Biochemist: The target is a gamma-butyrobetaine hydroxylase-like N-terminal domain-containing protein from unclassified Chloroflexota: MEPEEIEVDRPKAEIRIKWNDGHAGYTELSTLRWNCPCAACKGEMGQPGRLAFINRLNPEETRLSRLEAVGLYALKPVWEDGHETGLYTYEHLRDLCQCEECMAAKPGKFKNRRLVG

The starting binder is an antibody Fv: VH: DVQLQESGPSLVKPSQTLSLTCSVTGDSISDDAWSWIRKFPGNRLEYMGYVNDEGKTEYNPSLKSRISITRDTSKNQYYLDLNSVTTEDTATYYCANQYFDYWGQGTLVTVSA VL: DIVLTQSPATLSVTPGNSVSLSCRASQSIERQLHWYQQKSHESPRLLIKYANKRESGIPSRFRGRGRGTRFRLSINSVETEDFGMYFCQQIYIVNRTFGGGTKLEIK

Structure prediction before any mutation:
């Protein structure tokens, strides 16, 4: 499963993806950042990452400077706070889809979202 | 606007527990994470630890055996307890929010016999 | 843990001249570095977020730069109210350590 089109919708603060299976969906930039898979954010080796200990993201942490493709399998957001170590596989991005259909299939997945502010 | 104010004793004897309160106004402590920082004589700052919106804590490893940070959301306050103090714990103690854009005024605590 | 080394320890300057303060991290912290000013008898004041993002209300003569392990704070045309202590802090890991500080004093 691969994206055919990827758009950064800055007014809505979303990434929007049309997939090669015909699905069209989106993920909010704040959701993307809260789910950053890098070691500093998520943690590793039995140690929690920084996102486990904060309840709020600064605006700079949820605005993209750019979005880069990595190989044929992932996207790398580059955020305005300078963070760029998160590699989101296309499978992970599909799992983060917030369209109505995807949210209905995964009730409660995003219920513990933190604030941006 | 968010305001933070430290309160507690200004003098503590060695081997006792130093206990401080941070009172927060202008925001609910449930909406942020809250830290303690201290400044030693000689102007060195030390991050001590914090408590988050879920009550989870993380402490500076150098203090982990002696420190406790707690909160009371009904009073909109959070607290520092530092056990078994010595004269090396003499410092100005500050409370601050998670991104350190709000700081209390600081309270000097002297540890002396 | 991440050690931040600030240099110089003391910097003497005549008002009107420009200065540059240094902060070096023991490992890469990306741009997860903040700068604070602390004047005598005051709380620390946040100046710069994320290495180069000036906080609201901070004069444009304060400029930050750097990423990875090397960071600088520049003050163009130092004013008398700028004298005091300057600290860097990393927020990359949970134990959010400070540098040792640079004292900016009148020459």
């Amino acid at each position: 499963m691969e994206p055919e089109e990827i758009e950064v919708d800055r007014p809505k603060a979303e990434i929007r993806i049309k997939w090669n299976d015909g699905h069209a969906g989106y993920t909010e930039l704040s959701t993307l950042r809260w789910n950053c898979p890098c070691a500093a954010c998520k943690g590793e080796m039995g140690q929690p990452g920084r996102l486990a200990f904060i309840n709020r993201l600064n605006p700079e942490e949820t605005r993209l400077s750019r979005l880069e493709a990595v190989g044929l399998y992932a996207l790398k957001p580059v955020w305005e706070d300078g963070h760029e170590t998160g590699l989101y596989t296309y499978e992970h991005l599909r799992d983060l889809c917030q369209c109505e259909e995807c949210m209905a299939a995964k009730p409660g997945k995003f219920k513990n979202r933190r604030l941006v502010g | 606007d968010v305001q933070l104010q430290e309160s507690g004793p200004s003098l503590v004897k060695p081997s006792q527990t130093l206990s401080l309160t941070c009172s927060v106004t202008g925001d609910s402590i449930s909406d942020d994470a809250w830290s303690w920082i201290r400044k030693f004589p000689g102007n060195r700052l030390e991050y001590m630890g914090y408590v988050n919106d879920e009550g989870k804590t993380e402490y500076n490893p150098s203090l982990k055996s002696r420190i406790s940070i707690t909160r009371d959301t009904s009073k909109n306050q959070y607290y520092l307890d530092l056990n078994s103090v010595t004269t090396e714990d003499t410092a100005t103690y500050y409370c601050a929010n998670q991104y350190f854009d709000y700081w209390g005024q600081g309270t000097l605590v002297t540890v002396s016999a | 843990d991440i050690v931040l080394t600030q240099s110089p320890a003391t910097l003497s300057v005549t008002p009107g001249n420009s200065v540059s303060l240094s902060c070096r991290a023991s490992q890469s912290i990306e741009r997860q570095l903040h700068w604070y000013q602390q004047k005598s008898h005051e709380s620390p004041r946040l100046l710069i977020k994320y290495a180069n993002k000036r906080e609201s209300g901070i004069p444009s003569r304060f400029r930050g730069r750097g990423r990875g392990t090397r960071f600088r704070l520049s003050i163009n045309s130092v004013e008398t109210e700028d004298f005091g202590m300057y600290f860097c802090q990393q927020i990359y890991i949970v134990n959010r350590t400070f540098g040792g500080g640079t004292k900016l004093e009148i020459k």

How does it sit?

Structural biologist: Every structure and binding effect here is computed, not measured. Numbering is sequential along each chain; residues without VH or VL are the target's. VH covers the stretch from Ala52 to Asn58, with VH Tyr99 also reaching Arg50 and Glu61. VL meets Glu60, Glu61 and the loop from Glu80 to Thr85. This design is our first reference.

Biochemist: Is predicted binding lower or higher after VH K56E with VL I91L?

Structural biologist: Higher, so this candidate becomes the reference. VH Lys56 lies against Phe53, whereas the glutamate only grazes Ala52. Either side chain at VL 91 just brushes Arg50. Elsewhere, VH Asp101 gains a salt bridge to Arg56, which may help, but neither swap can be credited alone.

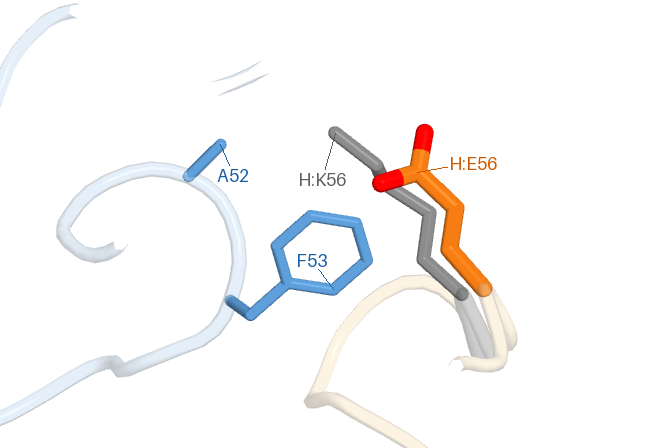
VH K56E near Ala52 and Phe53, with the old side chain gray, the new one orange and target residues blue. Only one of the repeated predictions is pictured each time, with dashes for its possible hydrogen bonds; the discussion ignores those that don't recur across predictions.

Biochemist: Is the candidate with VH D32E and VH A33L a stronger binder?

Structural biologist: No, it's predicted to be weaker. VH Glu32 preserves the salt bridge to Arg56, and VH Leu33 adds bulk but little contact. VH Gln98 loses its hydrogen bonds to Asn55, perhaps outweighing the bonds gained elsewhere.

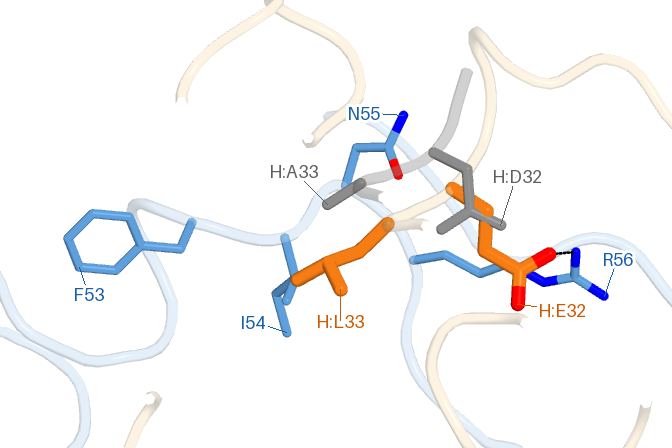
VH D32E and A33L beside Phe53, Ile54, Asn55 and Arg56.

Biochemist: Do you think VH D31S with VH E58Y pushes affinity up or down?

Structural biologist: Down, by prediction. The backbone hydrogen bond from VH 31 to Asn55 disappears. Although an aromatic ring might seem suited to Phe53, VH Tyr58 gives up the glutamate's contact there and finds no lasting partner.

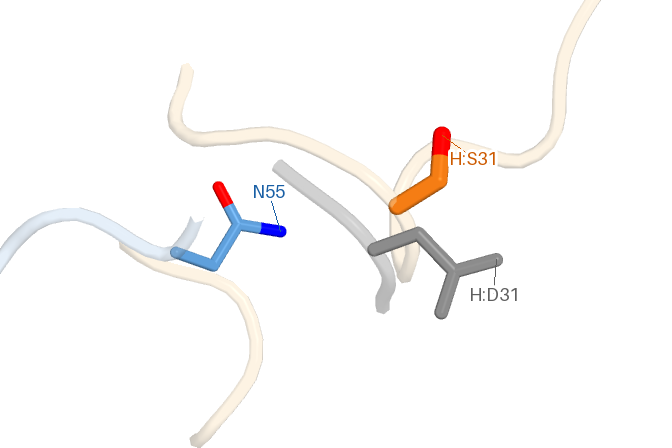
VH D31S beside Asn55.

Biochemist: Pick the word for VH Y50L with VL Y92H: stronger or weaker?

Structural biologist: Stronger, as modelled, and both swaps join the reference. VH Leu50 still rests against Phe53, so a smaller hydrophobic group seems sufficient. VL 92 stays peripheral, near Ala40 and Arg50. Hydrogen bonds form from the VH Ala33 backbone to Asn55 and from VH Gln98 to the Arg56 backbone, though the VH Asp101 salt bridge goes. The target loop may simply sit better.

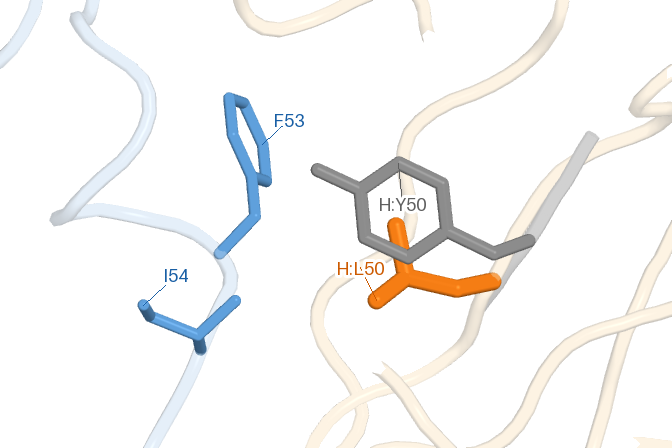
VH Y50L beside Phe53 and Ile54.

Biochemist: Against this reference, would VH D32E with VH A33L be expected to raise or lower binding?

Structural biologist: Lower it, most likely by a lot. VH Glu32 trades the Arg56 salt bridge for a hydrogen bond to Asn55. VH Leu33 presses against Phe53, Ile54 and Asn55 but loses its backbone hydrogen bond, and VH Gln98 releases the target backbone. I suspect crowding.

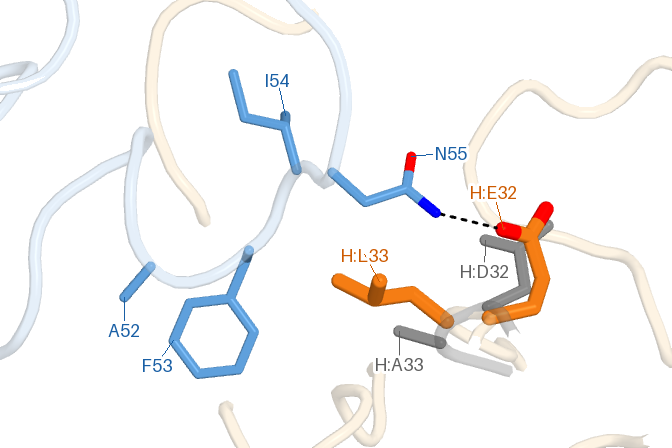
VH A33L and D32E near Phe53, Ile54 and Asn55, with the old binder laid onto the new pose.

Biochemist: What happens to binding with VH A33L and VL I93T?

Structural biologist: It's predicted to fall sharply. The leucine again exchanges a backbone hydrogen bond for packing, the pose shifts, and VH Asp32 loses its Arg56 salt bridge. VL 93 drops a faint contact with Arg50. VH A33L is the recurring suspect, though it never appears alone.

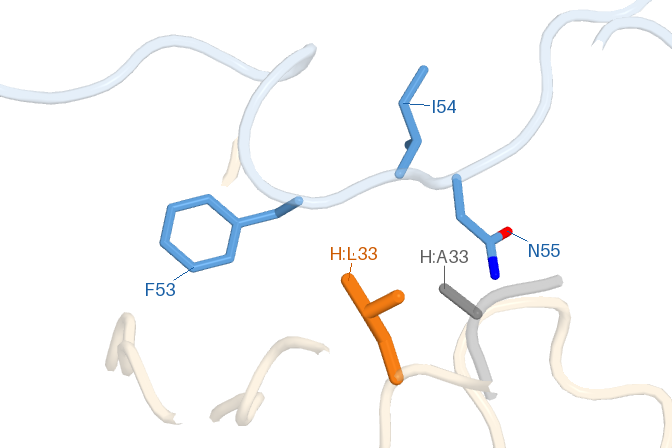
VH A33L beside Phe53, Ile54 and Asn55.

Biochemist: Is modelled binding lower or higher after VH Q98P with VL V94L?

Structural biologist: Neither; essentially the same, so the reference stands. Proline cannot donate hydrogen bonds, and those from VH Gln98 to the Asn55 and Arg56 backbone vanish. VL Leu94 keeps the valine's contacts with Gly49, Arg50 and Phe53 and also reaches Pro48. Extra packing may offset the loss.

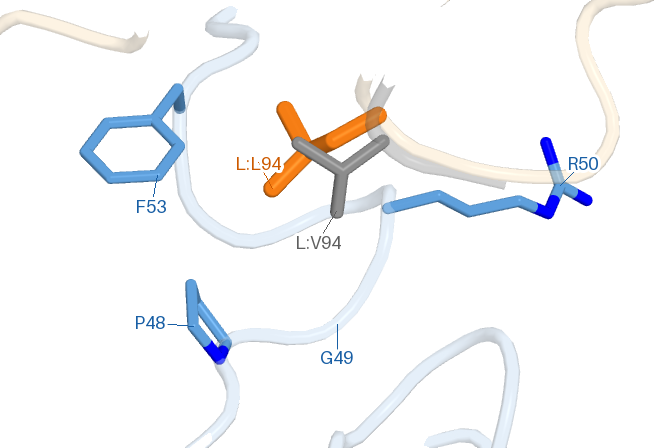
VL V94L beside Pro48, Gly49, Arg50 and Phe53.

Biochemist: Does VH D31E with VH Y99E make a stronger binder?

Structural biologist: No, a far weaker one is predicted. VH Tyr99 hydrogen-bonds to Arg50 and Glu61 while nestling against Leu57 and Asn58. Glutamate, shorter and charged like Glu61, does none of that, and the binder shifts. VH 31 makes only marginal contact either way.

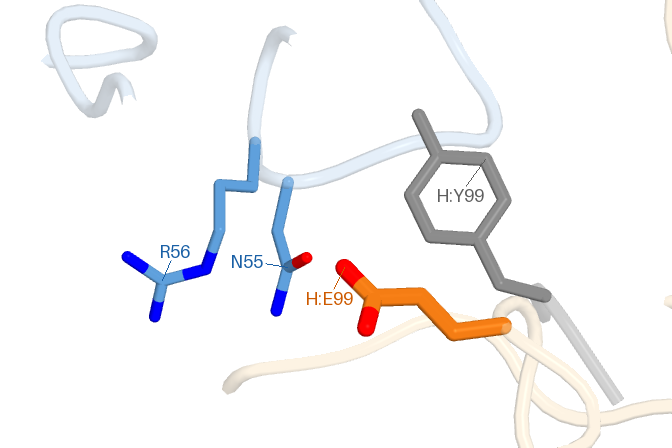
VH Y99E near Asn55 and Arg56, with the old binder laid onto the new pose.

Biochemist: I'd welcome your opinion on VL Y50F with VL L91F: affinity up or down?

Structural biologist: Down, in the model. VL Phe50 keeps the ring's contacts with Asn58, Glu60, Glu61 and Asp81 but lacks the hydroxyl, and the hydrogen bond to Asn58 goes. That plausibly costs something, although I can't exclude the bulkier VL Phe91, which still only skims Arg50.

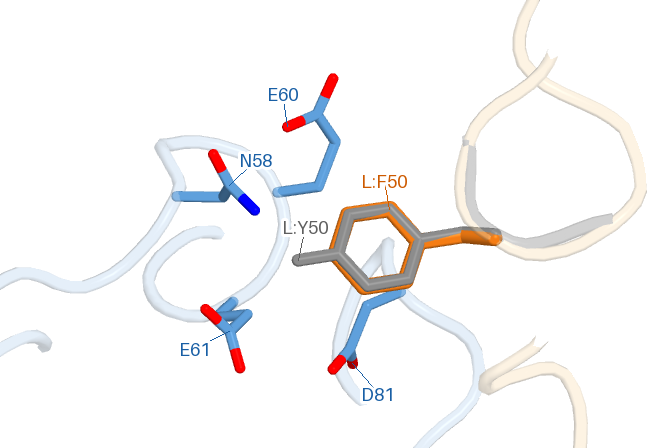
VL Y50F among Asn58, Glu60, Glu61 and Asp81.

Biochemist: Stronger or weaker with VH D32E and VH D53V?

Structural biologist: Neither; predicted binding is about equal, and the reference stays. VH Glu32 retains the Arg56 salt bridge, and VH Val53 bonds to Asn55 through its backbone. VH Glu54 gains a salt bridge to Arg113, while VH Ala33 loses its Asn55 bond. Glutamate thus seems tolerable at VH 32, adding to my suspicion of VH A33L.

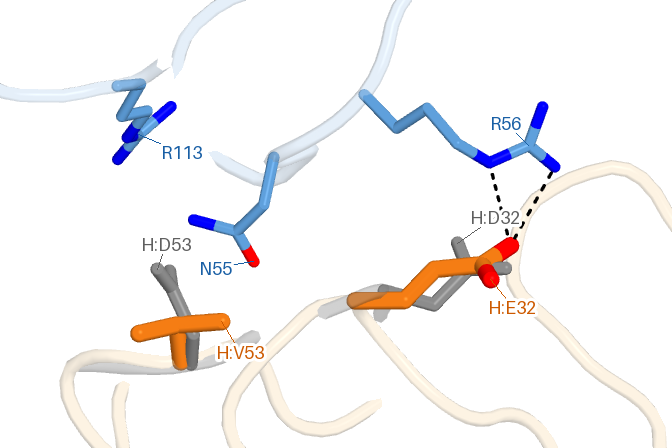
VH D32E and D53V with Asn55, Arg56 and Arg113.

Biochemist: Would VH Y99L with VL Y50S be expected to raise or lower binding?

Structural biologist: Lower it greatly, most likely. VH Leu99 leans on Arg56 but cannot supply the hydrogen bonds to Arg50 and Glu61. The small VL Ser50 reaches only Glu60. Both rings around Asn58 are gone, probably leaving that patch poorly covered.

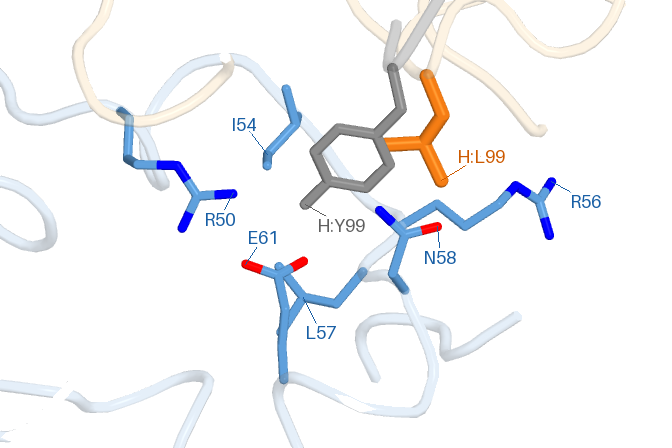
VH Y99L with Arg50, Arg56, Asn58 and Glu61.

Biochemist: What happens with VL E30N and VL K49N?

Structural biologist: Computed binding drops steeply. VL Glu30 hydrogen-bonds to His83 and the Glu84 backbone, and VL Lys49, a framework residue, forms a salt bridge with Glu60. The shorter, neutral asparagines keep none of these bonds, suggesting that reach or charge matters at one or both positions.

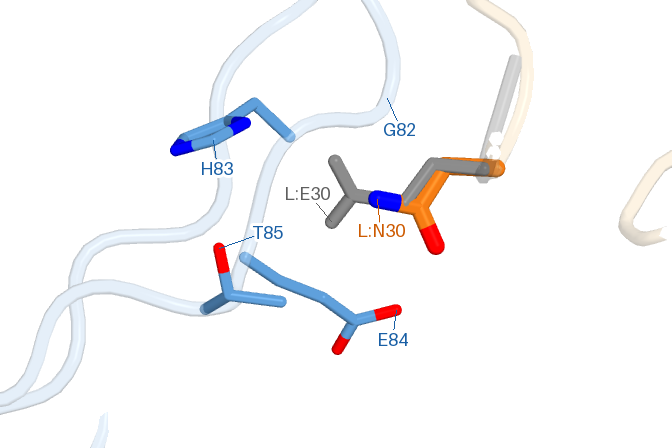
VL E30N beside Gly82, His83, Glu84 and Thr85.

Biochemist: Is binding lower or higher after VH Y99R with VL Y50S?

Structural biologist: Much lower, by prediction. VH Arg99 finds hydrogen bonds to Asn58 and the Gly117 backbone, but abandons Arg50 and Glu61 and brings positive charge close to Arg56, probably causing repulsion. VL Ser50 contacts only Asp81.

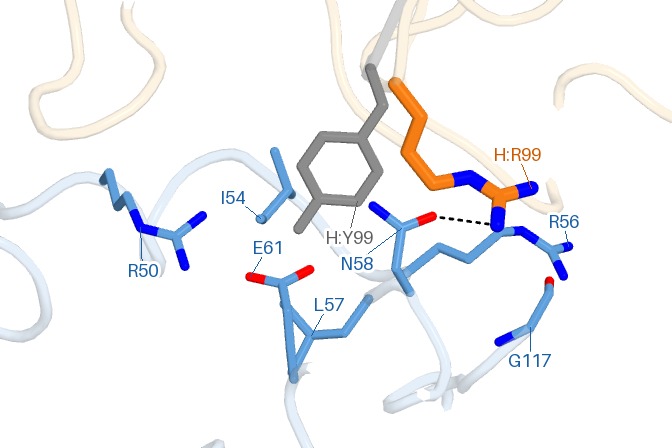
VH Y99R with Arg50, Arg56, Asn58, Glu61 and Gly117.

Biochemist: Is the candidate with VL Y50S and VL R96K a stronger binder?

Structural biologist: No, it's modelled as far weaker, even with VH Tyr99 present. The serine keeps Asp81 but loses Asn58, Glu60 and Glu61. VL 96 loses just a glancing contact with Ile54, so the missing tyrosine is the likelier cause.

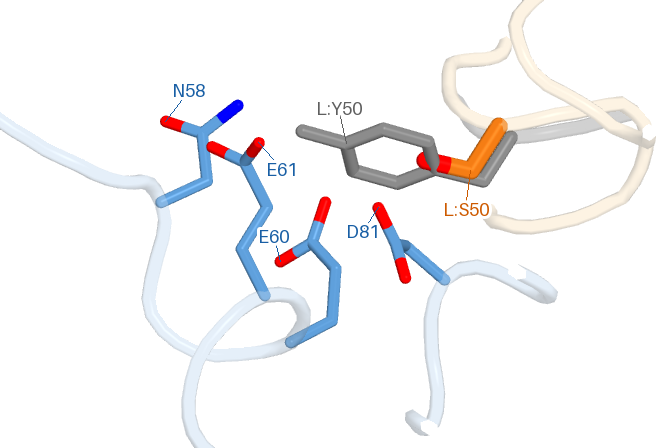
VL Y50S with Asn58, Glu60, Glu61 and Asp81.

Biochemist: In your view, does VH A33S with VL Y50R push affinity up or down?

Structural biologist: Far down, according to the prediction. Arginine might seem to suit this acidic patch, yet VL Arg50 merely lies against Glu60, without a salt bridge. VH Ser33 bonds to the Phe53 backbone instead of Asn55. Opposite charge apparently doesn't replace the ring's fit, though either swap could contribute.

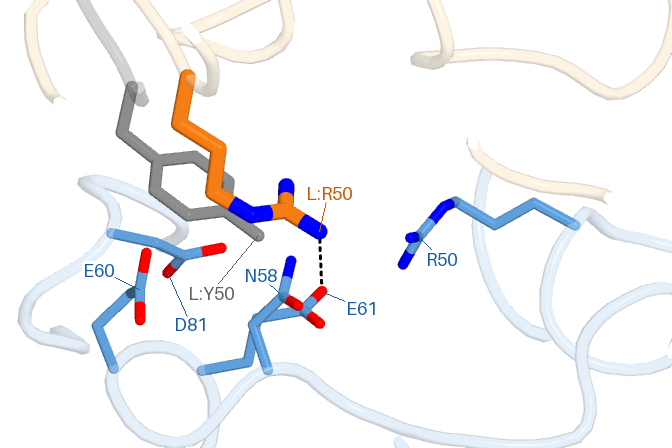
VL Y50R with Arg50, Asn58, Glu60, Glu61 and Asp81.

Biochemist: Which design is best overall?

Structural biologist: The one carrying VH K56E, VH Y50L, VL I91L and VL Y92H. Its interface is confidently modelled, and it's predicted to bind far better than the start: VH: DVQLQESGPSLVKPSQTLSLTCSVTGDSISDDAWSWIRKFPGNRLEYMGLVNDEGETEYNPSLKSRISITRDTSKNQYYLDLNSVTTEDTATYYCANQYFDYWGQGTLVTVSA VL: DIVLTQSPATLSVTPGNSVSLSCRASQSIERQLHWYQQKSHESPRLLIKYANKRESGIPSRFRGRGRGTRFRLSINSVETEDFGMYFCQQLHIVNRTFGGGTKLEIK

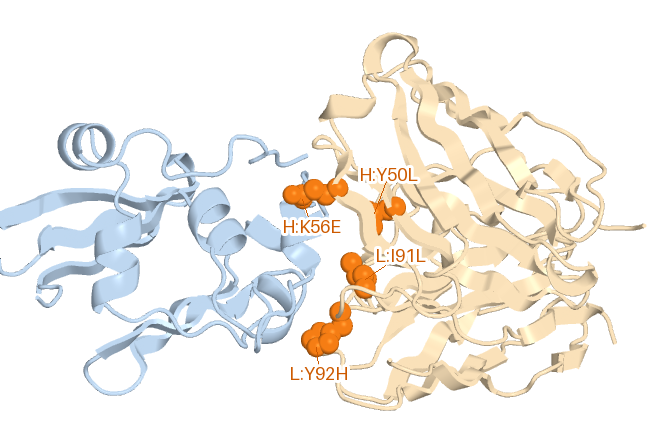
The whole final complex, target pale blue and binder pale orange, with side chains that differ from the start as orange spheres.

Biochemist: So what does this target want from a binder?

Structural biologist: The swaps come in pairs, so individual preferences are inferences. The predictions favor tyrosines at VH 99 and VL 50, combining ring packing with hydrogen bonds around Arg50, Asn58 and Glu61. They favor an acid at VH 32 facing Arg56, a small alanine at VH 33 beside Asn55, and aliphatic side chains at VH 50 and VL 94 against Phe53. They also favor keeping VL Glu30 for His83 and VL Lys49 for Glu60. They disfavor bulk at VH 33, short neutral replacements for those two charged VL residues, and exchanging either tyrosine for something smaller or charged.